Biochemist: The site we are considering on the phenylalanine--tRNA ligase beta subunit of Salmonella enterica features an aromatic ring: a strand phenylalanine, set between a leucine and an aspartate.

The target sequence is MVVRWCLNWNGISSQTVSCRRRGEISRFPANRRDIAVVVAENVPAADILSECKKVGVNQVVGVNLFDVYRGKGVAEGYKSLAISLILQDTNRTLEEEEIAATVAKCVEALKERFQASLRD

The starting minibinder, 67 residues long, is SKREKYLEKIKLFLEKYGKEMKDPDDYLVIVNAYNNIEDGDKKMDYYFDKFLEIAKKHHGEIPEFFN

Predicted starting complex, target first:
Amino acid sequence: MVVRWCLNWNGISSQTVSCRRRGEISRFPANRRDIAVVVAENVPAADILSECKKVGVNQVVGVNLFDVYRGKGVAEGYKSLAISLILQDTNRTLEEEEIAATVAKCVEALKERFQASLRD
Amino acid sequence: SKREKYLEKIKLFLEKYGKEMKDPDDYLVIVNAYNNIEDGDKKMDYYFDKFLEIAKKHHGEIPEFFN
């Protein structure tokens, strides 16, 4: 089912289009890790989120943009994207080293593909 | 409830102004805020404030129908 105005990647108004996670996900803890990356203004945040999801396919269950910064500390023509990564495995609790490795893998992919730089 | 009121306001904003938004990144921030509030996140006020920042940016001085 297609969410007609599903906000472009995630269905709010109807029940489809979105890969929205619901209460059926893993009973093991979810781990949130926030990163901030600086990219050129013309790079859509959606592409950044998609790359993180692709790279983290087995462990990253959510990638969300929670803020966009422009101004002090960010060069003109650039923006800082605050991104949350939600990591979880349906079968076990993820170890801290695994979480850190997956986050680093996402950050490395963003640096290579989009010329992103890590802000924090 | 407070959560239901927040969700209703965000939904109305998106229905009324969603097609007028020039910055697709702002749209993603609003969607994230909605989802976190809907999921019962303890920081729902934080997420609603992020939504309000964007709503004010989009309209300049938003009439206080959000109050």

Structural biologist: That ring is the target's F66. Nothing here is measured; every structure and every effect on binding is a model's prediction.

Biochemist: What comes of Y to I at position 34 with K to Y at position 50?

Structural biologist: The candidate ranks far lower and cannot be placed reliably. Binder Y34 has no lasting contact, while K50 forms a salt bridge with target D67. Tyrosine lacks that positive charge, though either swap could be responsible.

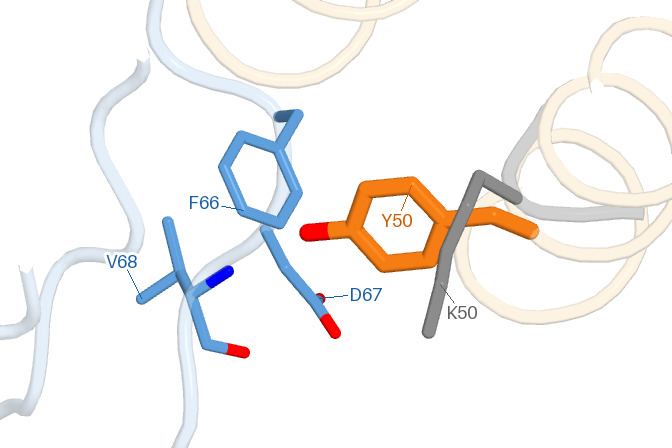
K to Y at position 50, overlaid on the earlier pose near target F66, D67 and V68, with the old side chain gray, the new orange and the target blue. In every panel, a dashed line is a polar contact in that particular model; the text goes by what most predictions agree on, which may be fewer bonds.

Biochemist: And K to R at position 43, in helix 3?

Structural biologist: The modelled interface deteriorates. The lysine has no steady partner, while arginine approaches the like charge of target R32. The binder moves and its Y46 meets F66, but repulsion may outweigh that.

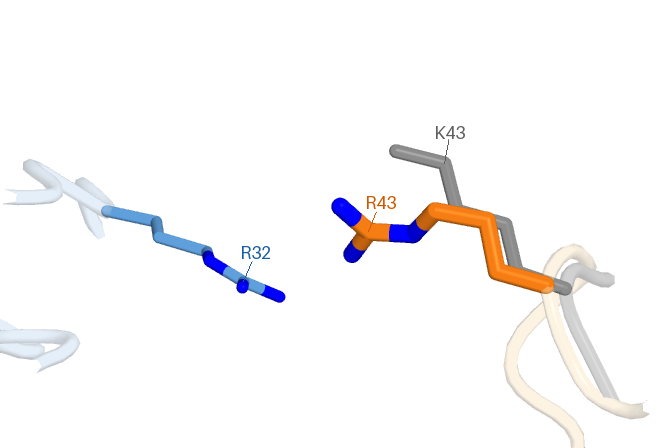
K to R at position 43, beside target R32.

Biochemist: Y to W at position 27, with V to D at position 29?

Structural biologist: Binding is much less likely, by the model, and no convincing pose emerges. Binder Y27 rests on target L7 and N8, and V29 on L65, F66 and D67. Burying a carboxylate beside D67 is probably costly, though the tryptophan may contribute.

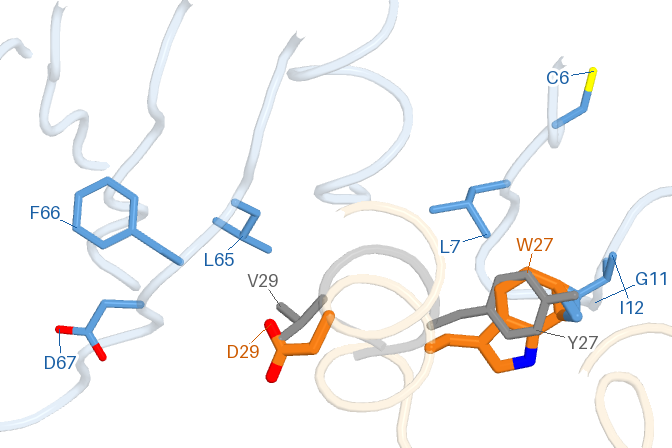
Y to W at position 27 and V to D at position 29, near target L7, L65, F66 and D67.

Biochemist: D to Y at position 39, in a loop?

Structural biologist: It ranks lower. A salt bridge with target R20 becomes simple packing against it, apparently a poor exchange, and the binder shifts.

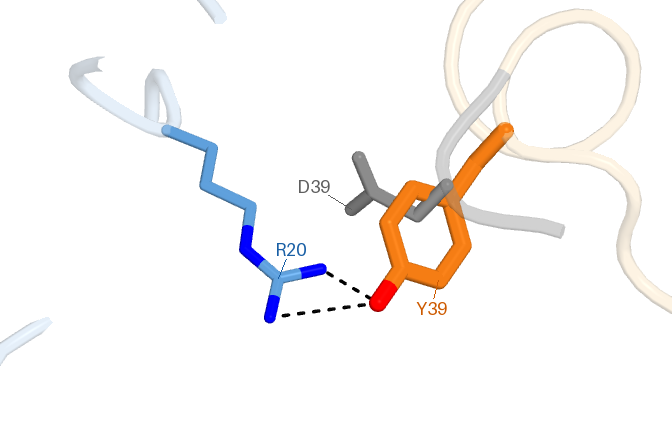
D to Y at position 39, beside target R20.

Biochemist: L to I at position 14 plus K to L at position 50?

Structural biologist: The pair is predicted to destabilize the complex greatly, leaving its geometry uncertain. Binder L14 has no steady contact to lose, but leucine at 50 cannot pair with target D67, my likelier suspect.

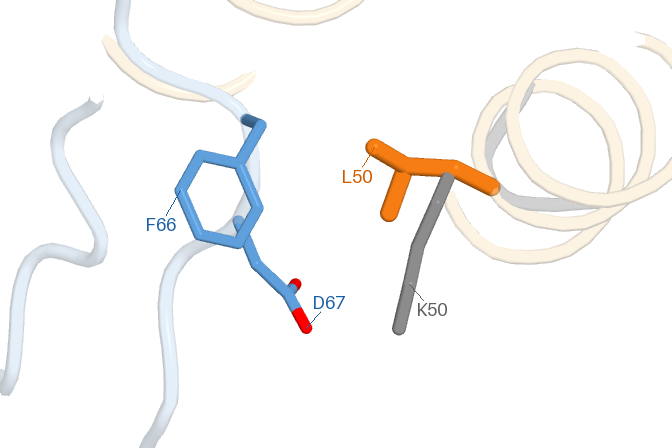
K to L at position 50, overlaid on the earlier pose near target F66 and D67.

Biochemist: Suppose Y to N at position 27 accompanies K to Y at position 50.

Structural biologist: That ranks far lower, with no dependable placement. It removes both the ring against target L7 and N8 and the charge facing D67, so I cannot divide the blame.

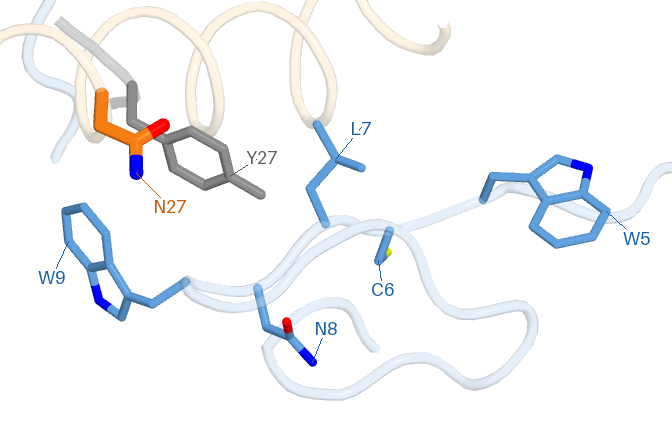
Y to N at position 27, near target L7, N8 and W9.

Biochemist: N to D at position 32 alone?

Structural biologist: The modelled interface deteriorates sharply, and the docking becomes unclear. The binder's asparagine lies against target N64 and L65. Aspartate is nearly the same shape, so the new charge is probably what this surface rejects.

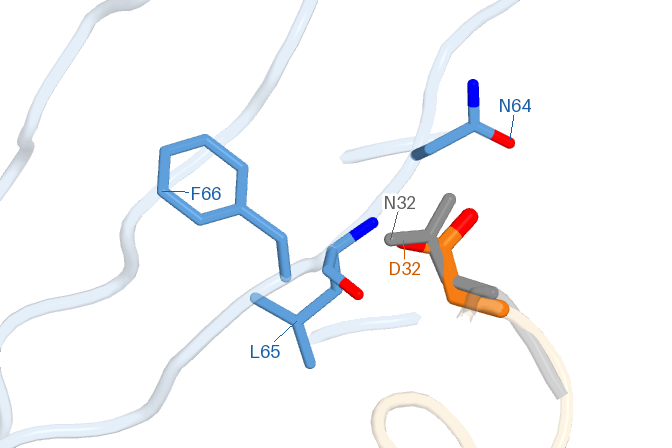
N to D at position 32, overlaid on the earlier pose near target N64, L65 and F66.

Biochemist: D to H at position 25 with Y to D at position 27?

Structural biologist: This candidate is far less likely to bind, by the model, and has no trustworthy pose. Binder D25 hydrogen-bonds to the backbone of target A45 and pairs with K79. Histidine gives up that negative charge, while position 27 also loses its ring.

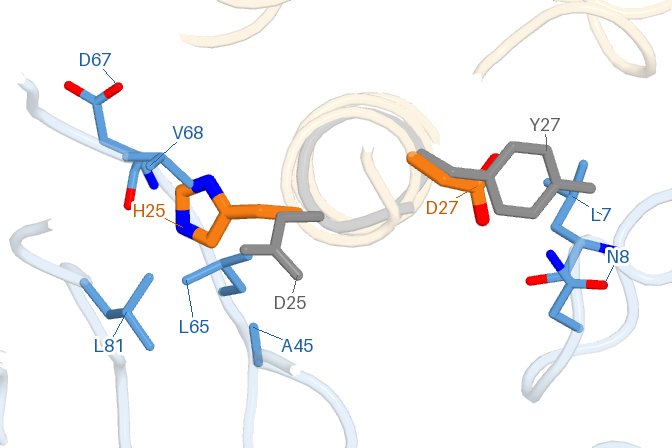
D to H at position 25 and Y to D at position 27, overlaid on the earlier pose near target L7, N8 and A45.

Biochemist: L to F at position 14, together with K to R at position 43?

Structural biologist: The pair ranks higher and becomes the incumbent. In a shifted pose, binder F14 reaches target L7, and R43 lies against target R32, as arginines can despite their charges. Binder Y34 and Y46 gain target W5 and F66, while the D39 bridge to R20 and Y47 hydrogen bond to R32 disappear. Since arginine alone ranks lower, the larger ring at 14 seems to matter.

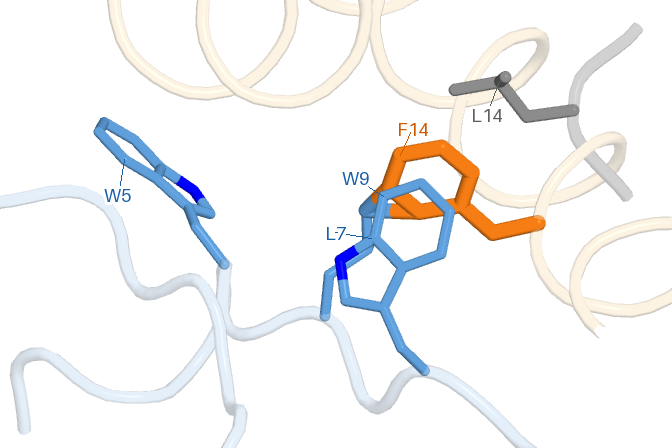
L to F at position 14, near target W5, L7 and W9.

Biochemist: P to E at position 24, early in helix 2?

Structural biologist: It is predicted to stabilize the complex, and joins the incumbent. Neither residue holds a target contact, so the effect looks indirect. The binder resettles: R43 gains a salt bridge with target D34, binder E53 leaves the like-charged D67, and binder D23 loses its bridge to R70.

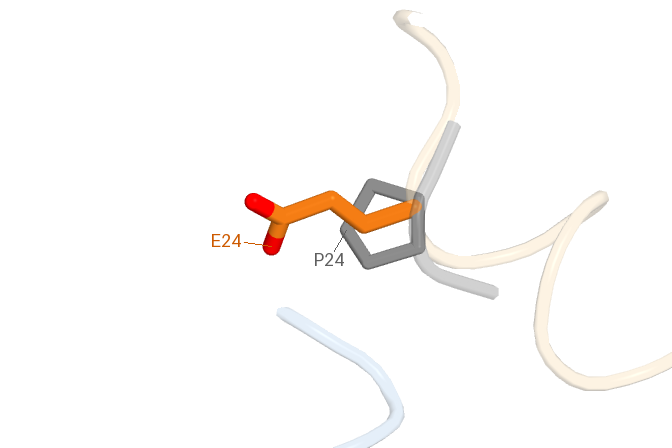
P to E at position 24, with no target residue close enough to draw.

Biochemist: What about reverting, F to L at position 14?

Structural biologist: The modelled interface deteriorates badly. Phenylalanine now only grazes target I12, and leucine grazes W5, but the binder moves and R43 loses its hold on target R32 and D34. The ring may help set the orientation.

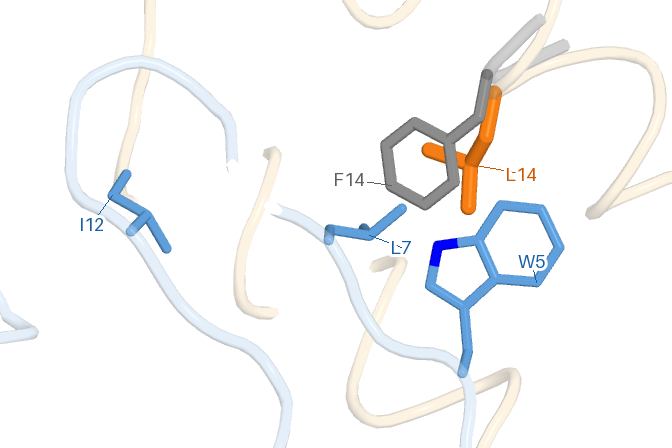
F to L at position 14, near target W5, L7 and I12.

Biochemist: R to Y at position 43?

Structural biologist: It ranks far below the incumbent. Tyrosine finds no steady partner as the binder shifts, replacing neither the packing on target R32 nor the bridge to D34, which needs a positive charge.

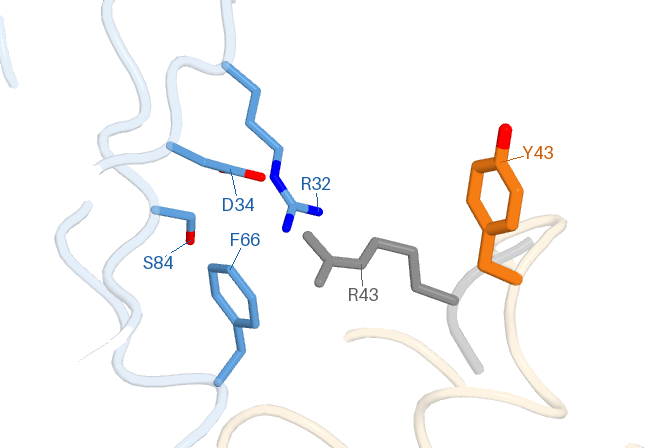
R to Y at position 43, near target R32, D34 and F66.

Biochemist: F to L at position 14 with E to I at position 15?

Structural biologist: Binding becomes much less likely, by the model. Both new side chains merely brush target I12, and binder R43 again loses its grip, resembling the reversion alone.

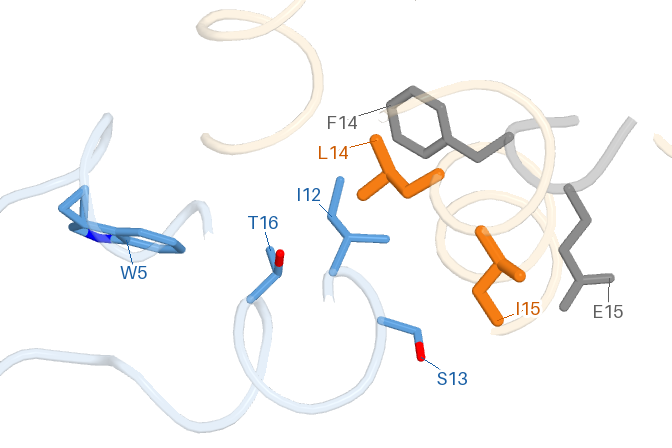
F to L at position 14 and E to I at position 15, near target W5 and I12.

Biochemist: E to L at position 4, in helix 1?

Structural biologist: The candidate ranks lower. Neither side chain engages the target, yet the pose changes. Binder Y27 and Y47 gain target W9 and R32, apparently too little to offset losing R43's hold and Y46's contact with F66.

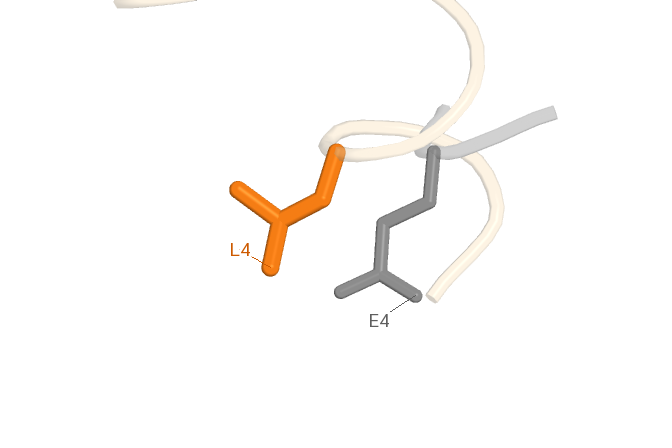
E to L at position 4, with no target residue within drawing range.

Biochemist: F to L at position 14 with N to Q at position 67?

Structural biologist: These are predicted to destabilize the complex, though less than the reversion alone. With the binder repositioned, L14 nestles against target L7 and W9, Y47 hydrogen-bonds to target R32, and R43 keeps its partners, perhaps softening the loss. Binder position 67 makes no steady contact either way.

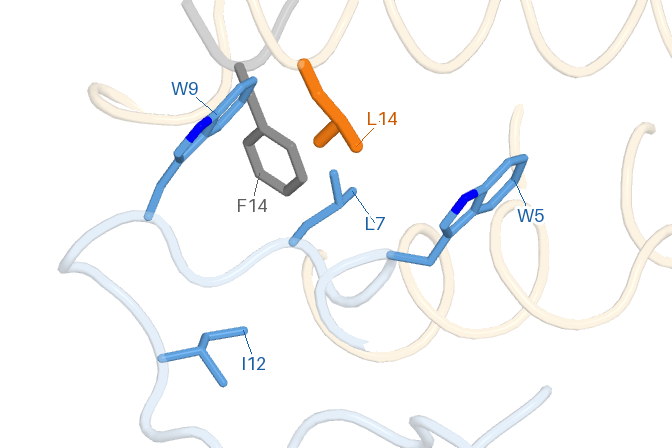
F to L at position 14, near target W5, L7, W9 and I12.

Biochemist: And N to Q at position 67 by itself?

Structural biologist: It ranks far lower. The binder's last residue still has no partner, but D23 regains target R70 while R43 loses its hold. The contacts don't explain why so mild a swap moves the binder.

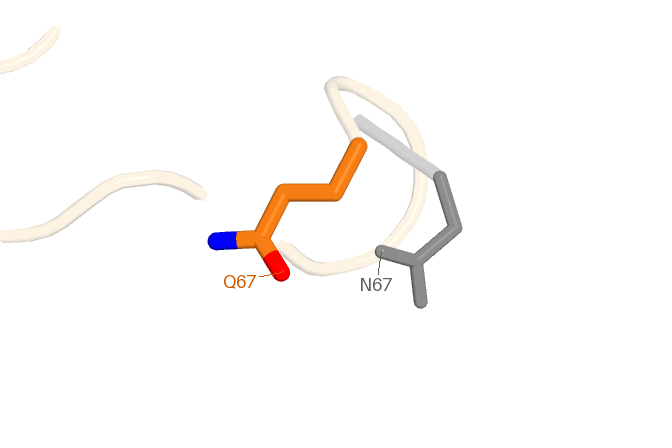
N to Q at position 67, with no target residue near enough to show.

Biochemist: Y to W at position 34?

Structural biologist: The modelled interface deteriorates greatly. Neither ring has a lasting contact in this comparison, but the extra bulk may displace the binder. Its D23 and N36 gain target R70 and N64, while its N32 leaves F66 and R43 lets go.

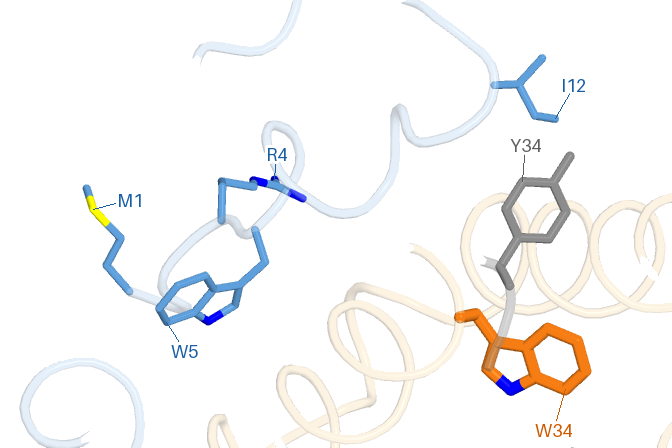
Y to W at position 34, near target R4, W5 and I12.

Biochemist: E to I at position 38, in the loop?

Structural biologist: The complex is predicted to be strongly destabilized. Unlike glutamate, isoleucine touches target R4, and binder D39, K11 and V31 gain R4, W5 and L7 respectively. That rearrangement costs R43 its hold on target R32 and D34, which seems to matter more.

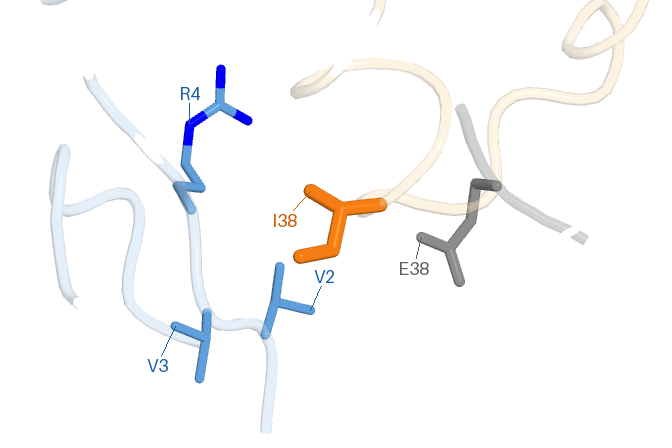
E to I at position 38, with the old binder overlaid on the new pose near target V2, V3 and R4.

Biochemist: K to E at position 50?

Structural biologist: It ranks far lower, with no credible placement. An acid replaces the lysine paired with target D67, presumably turning attraction into repulsion. This isolated swap supports my earlier suspicion about that position.

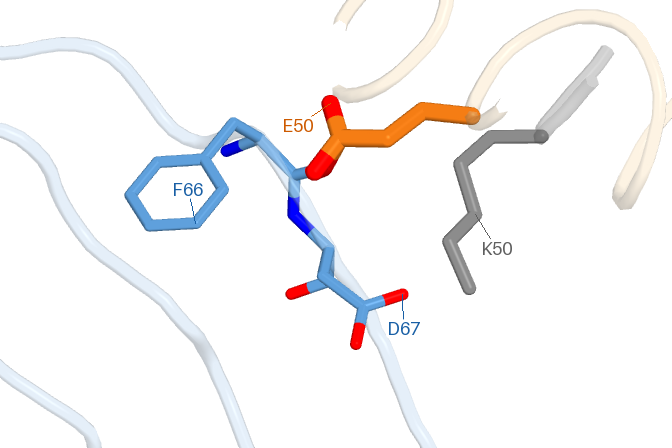
K to E at position 50, near target F66 and D67.

Biochemist: Which design is best overall?

Structural biologist: The incumbent, carrying L to F at position 14, P to E at position 24 and K to R at position 43. It ranks far above the start, with a confidently predicted interface.

Its sequence is SKREKYLEKIKLFFEKYGKEMKDEDDYLVIVNAYNNIEDGDKRMDYYFDKFLEIAKKHHGEIPEFFN

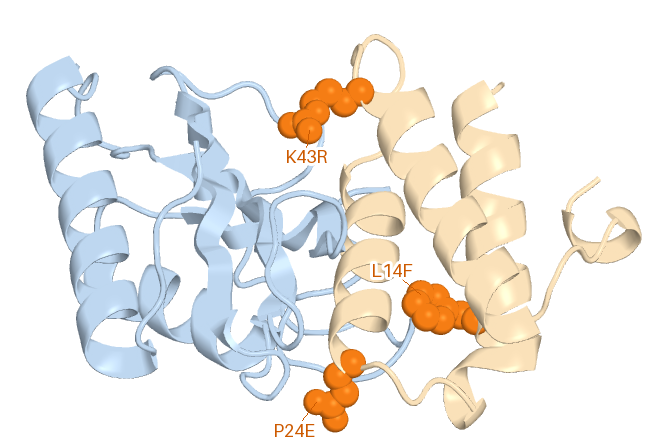
The final complex, with the target pale blue, the binder pale orange and the changed side chains as orange spheres.

Biochemist: So what does this target want?

Structural biologist: The predictions favor nonpolar cover with matched charges around it. Binder L28 and V29 cover target A45, A46, L65 and F66, joined at F66 by the neutral N32 and aromatic Y46 and Y47. Around them, binder D25 pairs with target K79, K50 with D67, and R43 with D34. Phenylalanine at 14 and glutamate at 24 seem to support that pose indirectly, and arginine at 43 is favored only in candidates that also carry other swaps.

Avoid acids at binder positions 32 and 50, and probably 29. Be wary of swaps, even distant ones, that add peripheral contacts while pulling R43 away from target R32 and D34.